# Nanobody substitutions at a thioredoxin interface

The target was a bacterial thioredoxin, a small redox protein.

Target sequence: MSEEQMLILDDENFYNKTRSGLILVDFYADWCGPCKMLAPVLEAAAARLGSKATIAKLDIDASHKIAGSFQVTSVPTMILFKDGKEVNRLVGLRDEEAIVNFVLAAQ

Starting nanobody (VHH) sequence: EVQLVESGGGLVQAGGSLRLFCAASGFTLSNYVAAWLRQAPGKRREWVALIFSSGNTRYADSVKDRFTISRDNAKNTVSLQMNSLKPEDTAIYFCARVYDESRALWGQGTQVTVSS

This is the structural model for those sequences.
Amino acid sequence: MSEEQMLILDDENFYNKTRSGLILVDFYADWCGPCKMLAPVLEAAAARLGSKATIAKLDIDASHKIAGSFQVTSVPTMILFKDGKEVNRLVGLRDEEAIVNFVLAAQ
Amino acid sequence: EVQLVESGGGLVQAGGSLRLFCAASGFTLSNYVAAWLRQAPGKRREWVALIFSSGNTRYADSVKDRFTISRDNAKNTVSLQMNSLKPEDTAIYFCARVYDESRALWGQGTQVTVSS
């Protein structure tokens, strides 16, 4: 659908793609209902954030190593990385405004 | 006891309208994201409309501009106004309280049937 607007992360590219900048990573699963509800919210948030931050997605069923190393036990979980380091996280479905404010607070 | 109870389903002609209601008990619904979902025969359950605690709403593309989700905080209810109904809208409609995958609370569902 809107795959070309979201960066897709996996066990192979995670560290290279999260090394610099402000990146919000949505840890999700295909069987997760709230994750599907979150998808259009993230698209809107990405549009508002523009070049200030990147929103990316990681499928926890396809990328067990990364999901395990960050101890993701619930989906959706959004983890915010700044220059390669986790600085905060949100668990569960959130509104666009909450996500944008969450990301920008870490600038 | 925490529960959600849907009502208002029924049989309606294509092009018609129907309003569904969802009553919450045992918790304050406005503190959560509330959703309407539907499941047609042989299909996966799909979300239809969301209302966030902020009052902001979102809709699936298939129902945008035809369905309206709203909340009545005094009655602790959420409703779904469905206009310009199509046979493709035939499904069991569920009300849900949504957090993450493990903490969703669901109602029992109410049948909506749209005839040609």
């Amino acid at each position: 659908m809107s795959e070309e607007q979201m960066l897709i992360l996996d066990d192979e590219n995670f560290y290279n793609k999260t090394r610099s900048g402000l990146i919000l990573v949505d840890f999700y699963a295909d069987w997760c209902g709230p994750c599907k509800m979150l998808a259009p919210v993230l698209e809107a948030a990405a549009a508002r954030l523009g070049s200030k931050a990147t929103i990316a997605k990681l499928d926890i069923d396809a990328s067990h190593k990364i999901a395990g190393s960050f101890q993701v036990t619930s989906v959706p979980t959004m983890i915010l990385f700044k220059d390669g380091k986790e600085v905060n996280r949100l668990v569960g479905l959130r509104d666009e405004e909450a996500i944008v404010n969450f990301v920008l607070a870490a600038q | 006891e925490v529960q959600l109870v849907e009502s208002g389903g029924g049989l309606v002609q294509a092009g018609g309208s129907l309003r569904l209601f969802c009553a919450a008990s045992g918790f304050t619904l406005s503190n959560y994201v509330a959703a309407w979902l539907r499941q047609a025969p042989g299909k996966r359950r799909e979300w239809v409309a969301l209302i966030f605690s902020s009052g902001n709403t979102r809709y699936a593309d298939s129902v945008k501009d035809r369905f309206t989700i709203s909340r009545d905080n005094a009655k602790n209810t959420v409703s779904l106004q469905m206009n310009s109904l199509k046979p493709e809208d035939t499904a069991i409609y569920f009300c849900a309280r949504v957090y993450d995958e493990s903490r969703a609370l669901w109602g029992q569902g109410t049948q909506v049937t749209v005839s040609s």

The target site comprised helical residues Pro34, Lys36, Met37, Pro40, Val41 and Glu96, strand residue Val91, and loop residues Trp31, Cys32, Ser74 to Pro76 and Gly92 to Asp95. Numbering is sequential along each chain and follows no antibody scheme. All structures and binding changes were computed, with none measured in the laboratory. Each variant was built on the running best and compared with it.

## Ala98, Ile99 and Asp101

Alanine, isoleucine and aspartate in place of CDR3 residues Val98, Tyr99 and Glu101 came out far behind in the prediction. No reliable pose emerged. Val98 had contacted target Pro34, Met37 and Leu93, while the backbones at 99 and 101 had hydrogen-bonded to target Leu93 and Val75. The combination may have unsettled these anchors.

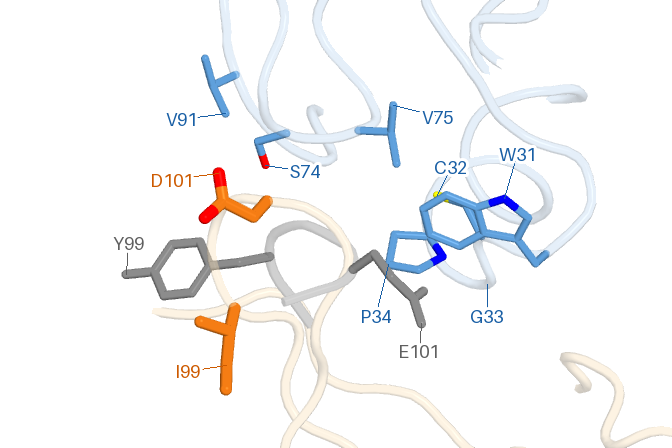
Asp101 and Ile99 overlaid on the earlier pose near target Trp31, Pro34 and Val75, with old side chains gray, new ones orange and target residues blue. The close-ups each come from a single predicted structure, whose polar contacts are dashed; some don't hold up in repeat predictions, and the text doesn't count them.

## Ala52, Gly54 and Ile99

Alanine and glycine in place of CDR2 residues Phe52 and Ser54, with isoleucine in place of Tyr99, were computed to be very unfavorable. The pose was uncertain. Gone were a ring lying against target Leu93, Arg94 and Asp95 and a hydroxyl bonded to Asp95.

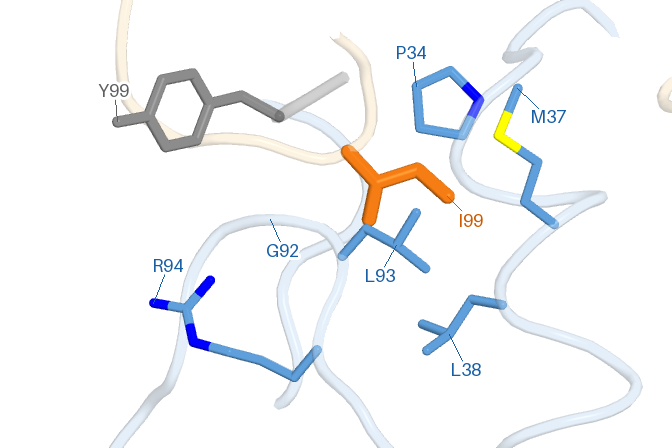
Ile99 overlaid on the earlier pose near target Gly92, Leu93 and Arg94.

## Glu52, Phe99 and Tyr102

Glutamate, phenylalanine and tyrosine in place of Phe52, Tyr99 and Ser102 were far inferior by the score, with no dependable pose. Ser102 had only grazed target Ser74. Exchanging the ring at 52 for an acid near target Asp95 was a plausible cause.

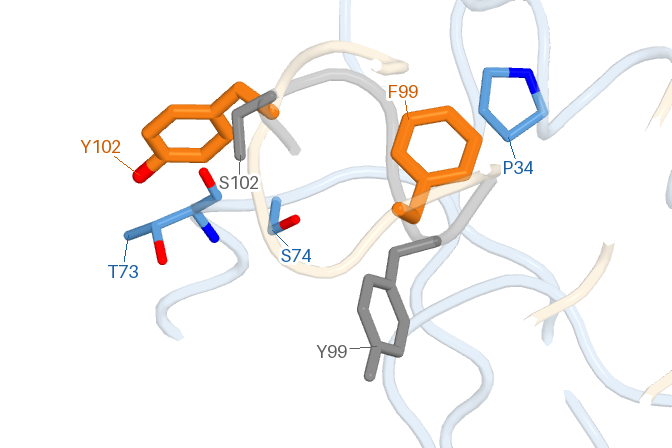
Phe99 and Tyr102 overlaid on the earlier pose near target Pro34, Thr73 and Ser74.

## Ala52

Alanine in place of Phe52 was predicted to diminish binding sharply. This substitution alone left the pose unresolved, suggesting that a methyl group could not replace the ring's broad contact with target Leu93 to Asp95.

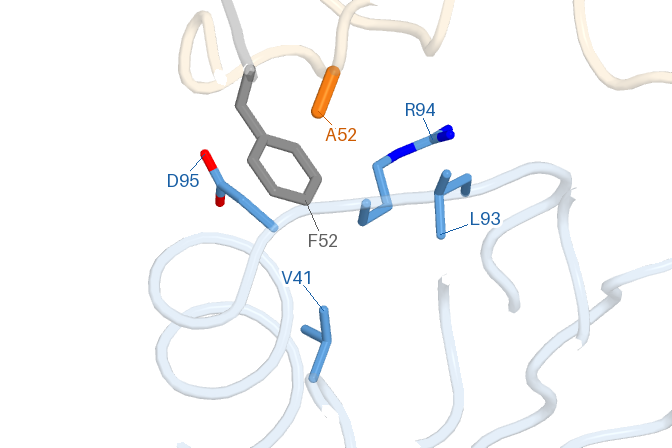
Ala52 with target Val41, Leu93, Arg94 and Asp95.

## Phe98

Phenylalanine in place of Val98 fell far behind in the prediction and yielded no convincing pose. Valine had fitted among target Pro34, Met37 and Leu93, a hydrophobic space probably too tight for a ring.

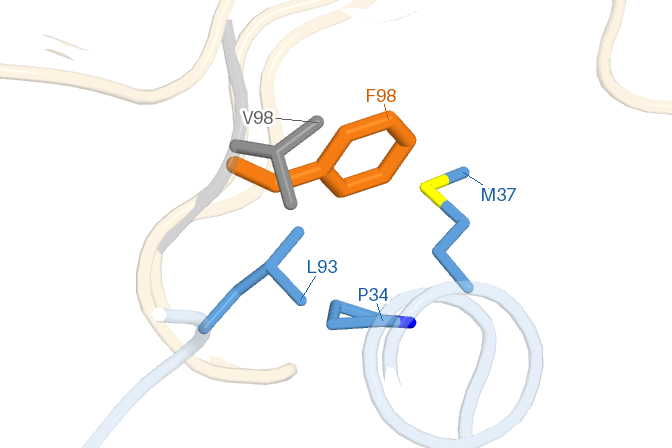
Phe98 with target Pro34, Met37 and Leu93.

## Ser98 and Asp101

Serine and aspartate in place of Val98 and Glu101 were computed to be strongly unfavorable. The nanobody could not be placed reliably. Polar serine presumably suited valine's hydrophobic surroundings poorly, although shortening the acid beside target Trp31 and Cys32 may also have contributed.

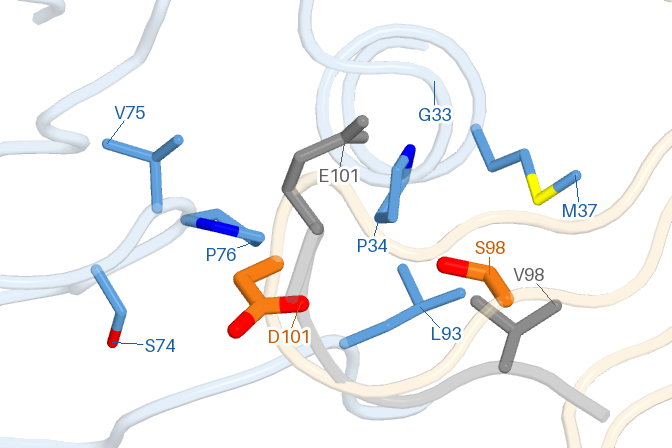
Asp101 and Ser98 with target Pro34, Met37, Val75 and Leu93.

## Phe99, Ala101 and Asn103

Phenylalanine, alanine and asparagine in place of Tyr99, Glu101 and Arg103 were predicted to boost binding greatly, and this variant became the running best. Phe99 kept the backbone bond to target Leu93 and added packing against Val91 and Gly92. Ala101 gave up glutamate's contacts with target Gly33 and Pro34 but retained Trp31, Cys32 and the Val75 backbone bond. Neither residue at 103 made lasting target contact, and binder Asn56 lost its packing against target Asp95. Less polar side chains may have suited this nonpolar surface, but no substitution was isolated.

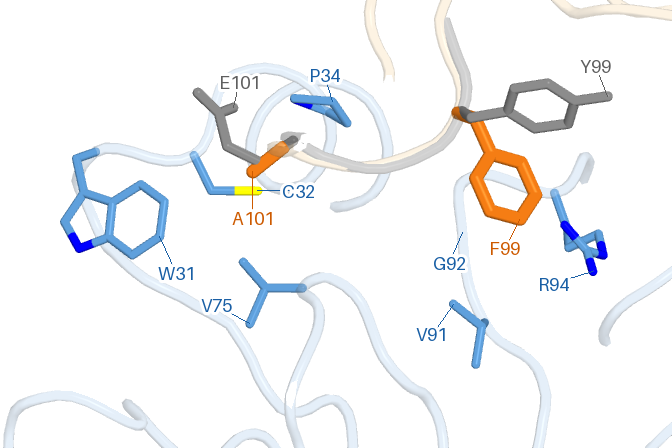
Phe99 and Ala101 with target Trp31, Cys32, Val75, Val91 and Gly92.

## Trp99 and Tyr100

Tryptophan and tyrosine in place of Phe99 and Asp100 proved far inferior by the score. No credible pose remained. The added bulk may have crowded CDR3 beside target Val91 and Gly92, and the aspartate that had bonded to target Ser74 was gone.

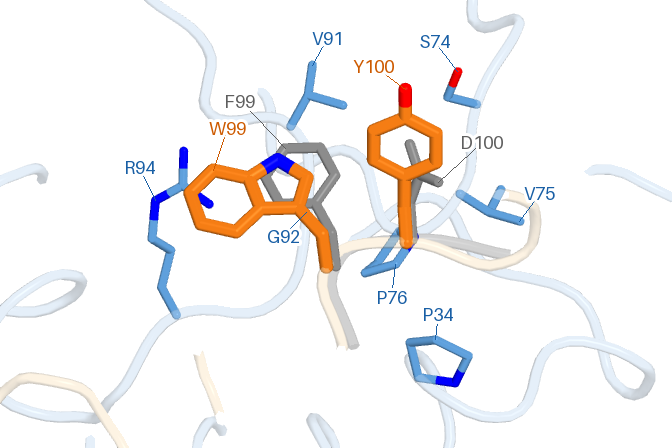
Trp99 and Tyr100 with target Ser74, Val75, Val91 and Gly92.

## Trp35 and Phe58

With tryptophan in place of CDR1 Ala35 and phenylalanine in place of CDR2 Arg58, the design came out far behind in the prediction. Its pose was indeterminate. Ala35 had just reached target Met37, so tryptophan may have lacked room. Arg58's salt bridge to target Glu96 was also removed.

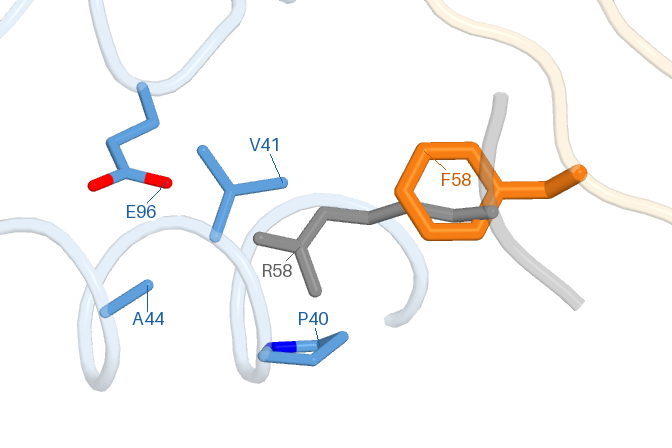
Phe58 with target Pro40, Val41, Ala44 and Glu96.

## Tyr58

Tyrosine in place of Arg58 was superior by the score and was carried forward. It surrendered the salt bridge but packed against target Pro40 as well as Val41, suggesting that covering this nonpolar helix face was worth more. Elsewhere, binder Phe52 reached target Val41, Asn56 regained its packing against Asp95, and Val98 lost Pro34.

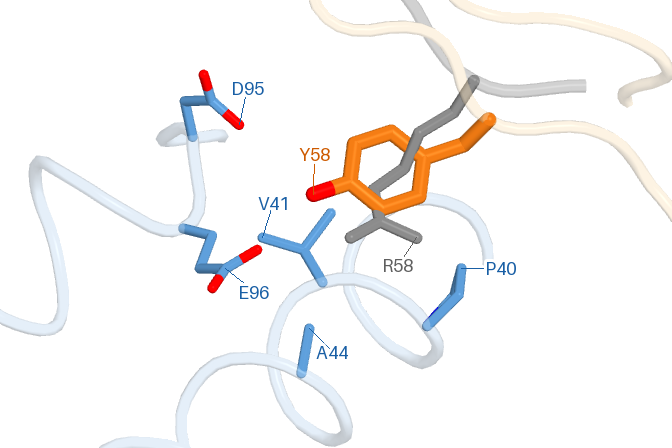
Tyr58 with target Pro40, Val41 and Glu96.

## Trp50 and Phe58

Tryptophan and phenylalanine in place of CDR2 residues Leu50 and Tyr58 were predicted to diminish binding substantially. Phe58 preserved tyrosine's contacts, and Trp50 kept leucine's contact with target Met37 while adding a bond to its backbone. However, framework Leu37 lost target Met37, and framework Trp47 shifted from target Lys36 and Pro40 to Gly33. The larger residue at 50 may have displaced the framework.

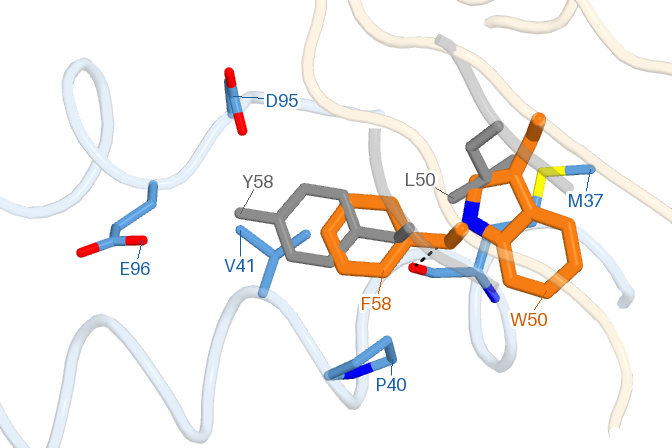
Phe58 and Trp50 with target Met37, Pro40 and Val41.

## Asp54

Aspartate in place of Ser54 was computed to be highly unfavorable. Serine had hydrogen-bonded to target Asp95, whereas aspartate bonded through its backbone and brought a like charge close. Binder Ser53 gained a bond to Asp95, but Asn56 lost its contacts there. Repulsion was the likely explanation.

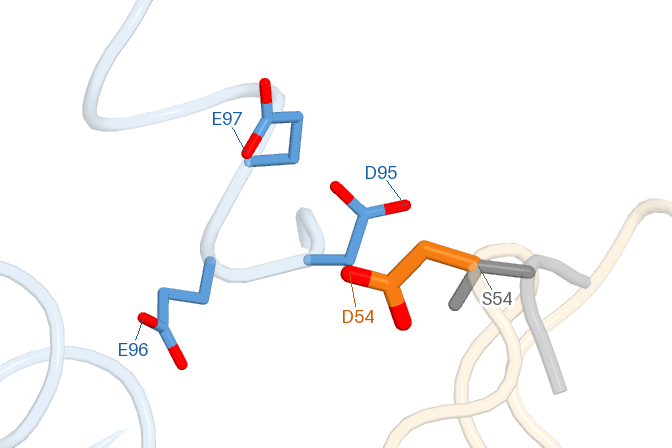
Asp54 with target Asp95, Glu96 and Glu97.

## Ala56, Phe58 and Arg99

Alanine, phenylalanine and arginine in place of Asn56, Tyr58 and Phe99 trailed far behind in the prediction. Ala56, in CDR2, lost the hydrogen bond to target Asp95, while Phe58 still covered Pro40 and Val41. Arg99 kept the backbone bond but no longer packed against target Val91 and Gly92, which may account for part of the decline.

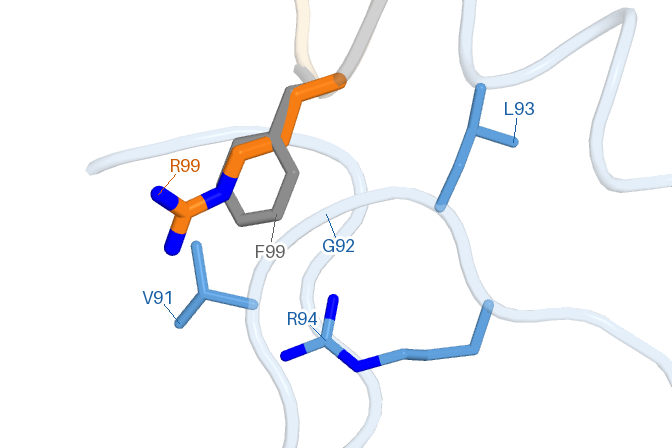
Arg99 with target Val91, Gly92, Leu93 and Arg94.

## Ala33, Ile50 and Asn98

Alanine, isoleucine and asparagine in place of Val33, Leu50 and Val98 were markedly inferior by the score, without a trustworthy pose. The original residues had covered target Leu93 and Met37. Shrinking, reshaping and adding polarity to that cover probably disrupted it.

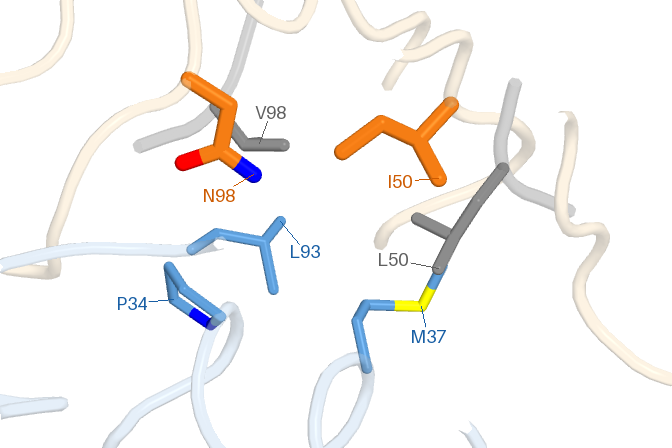
Asn98 and Ile50 with target Pro34, Met37 and Leu93.

## Ile33 and Ser56

Isoleucine in place of CDR1 Val33, with serine in place of Asn56, came out ahead in the prediction and became the running best. Ile33 contacted target Leu93 as valine had, while Ser56 lost the hydrogen bond and only brushed Asp95. Isoleucine may have filled the space better, but the contacts did not explain the gain.

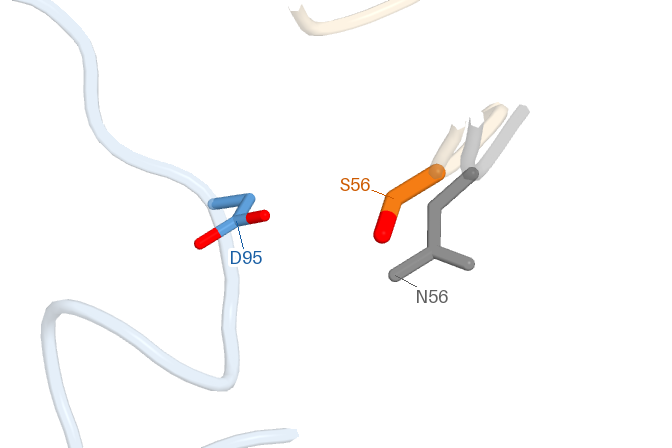
Ser56 with target Asp95.

## Gln99

Glutamine in place of Phe99 was computed to be unfavorable. The backbone bond to target Leu93 survived, but packing against Val91 and Gly92 disappeared. This single substitution suggested that the phenyl ring itself contributed.

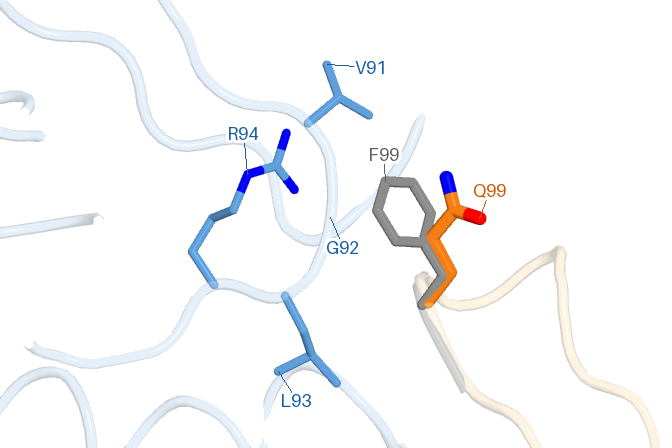
Gln99 with target Val91, Gly92, Leu93 and Arg94.

## Gln33, Val50 and Asn52

Glutamine, valine and asparagine in place of Ile33, Leu50 and Phe52 were predicted to diminish binding severely. No clear pose was found. Polar or smaller side chains presumably could not maintain the hydrophobic contacts with target Leu93, Met37 and Val41.

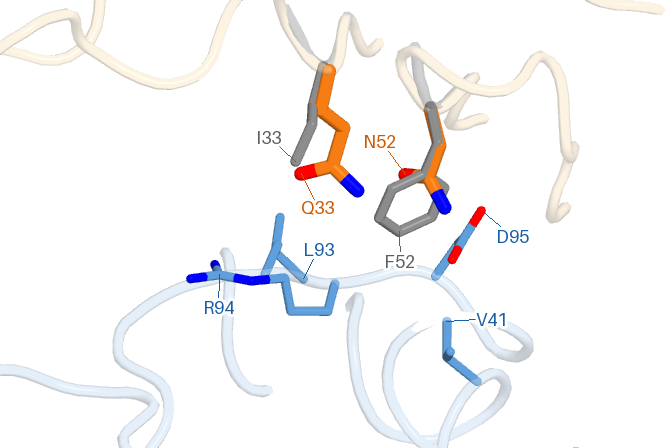
Gln33 and Asn52 overlaid on the earlier pose near target Val41, Leu93 and Asp95.

## The best design and the target's preferences

The best design carried Ile33, Ser56, Tyr58, Phe99, Ala101 and Asn103. It was far superior to the start by the score, with a confidently modelled interface.

Final sequence: EVQLVESGGGLVQAGGSLRLFCAASGFTLSNYIAAWLRQAPGKRREWVALIFSSGSTYYADSVKDRFTISRDNAKNTVSLQMNSLKPEDTAIYFCARVFDASNALWGQGTQVTVSS

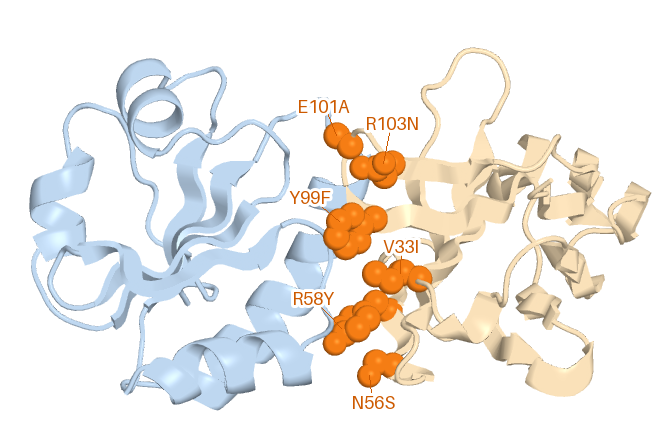
The whole final complex, with the target pale blue, the binder pale orange and side chains that differ from the start as orange spheres.

The predictions favored closely fitted hydrophobic cover over target Met37 and Leu93, supplied by binder Ile33, Ala35, Leu37, Trp47, Leu50 and Val98. They also favored three aromatic residues: Phe52 against target Val41 and Leu93 to Asp95, Tyr58 over Pro40 and Val41, and Phe99 against Val91 and Gly92. Polar anchors came from binder Ser54 to target Asp95, from Asp100 to Ser74, and from the backbones of Phe99 and Ala101 to Leu93 and Val75. The Glu96 salt bridge appeared dispensable.

Single substitutions argued against alanine at 52, a ring at 98, an acid at 54 and glutamine at 99. Combined substitutions suggested, less directly, avoiding tryptophan at 35, 50 or 99 and polar residues at 33, 52 or 98.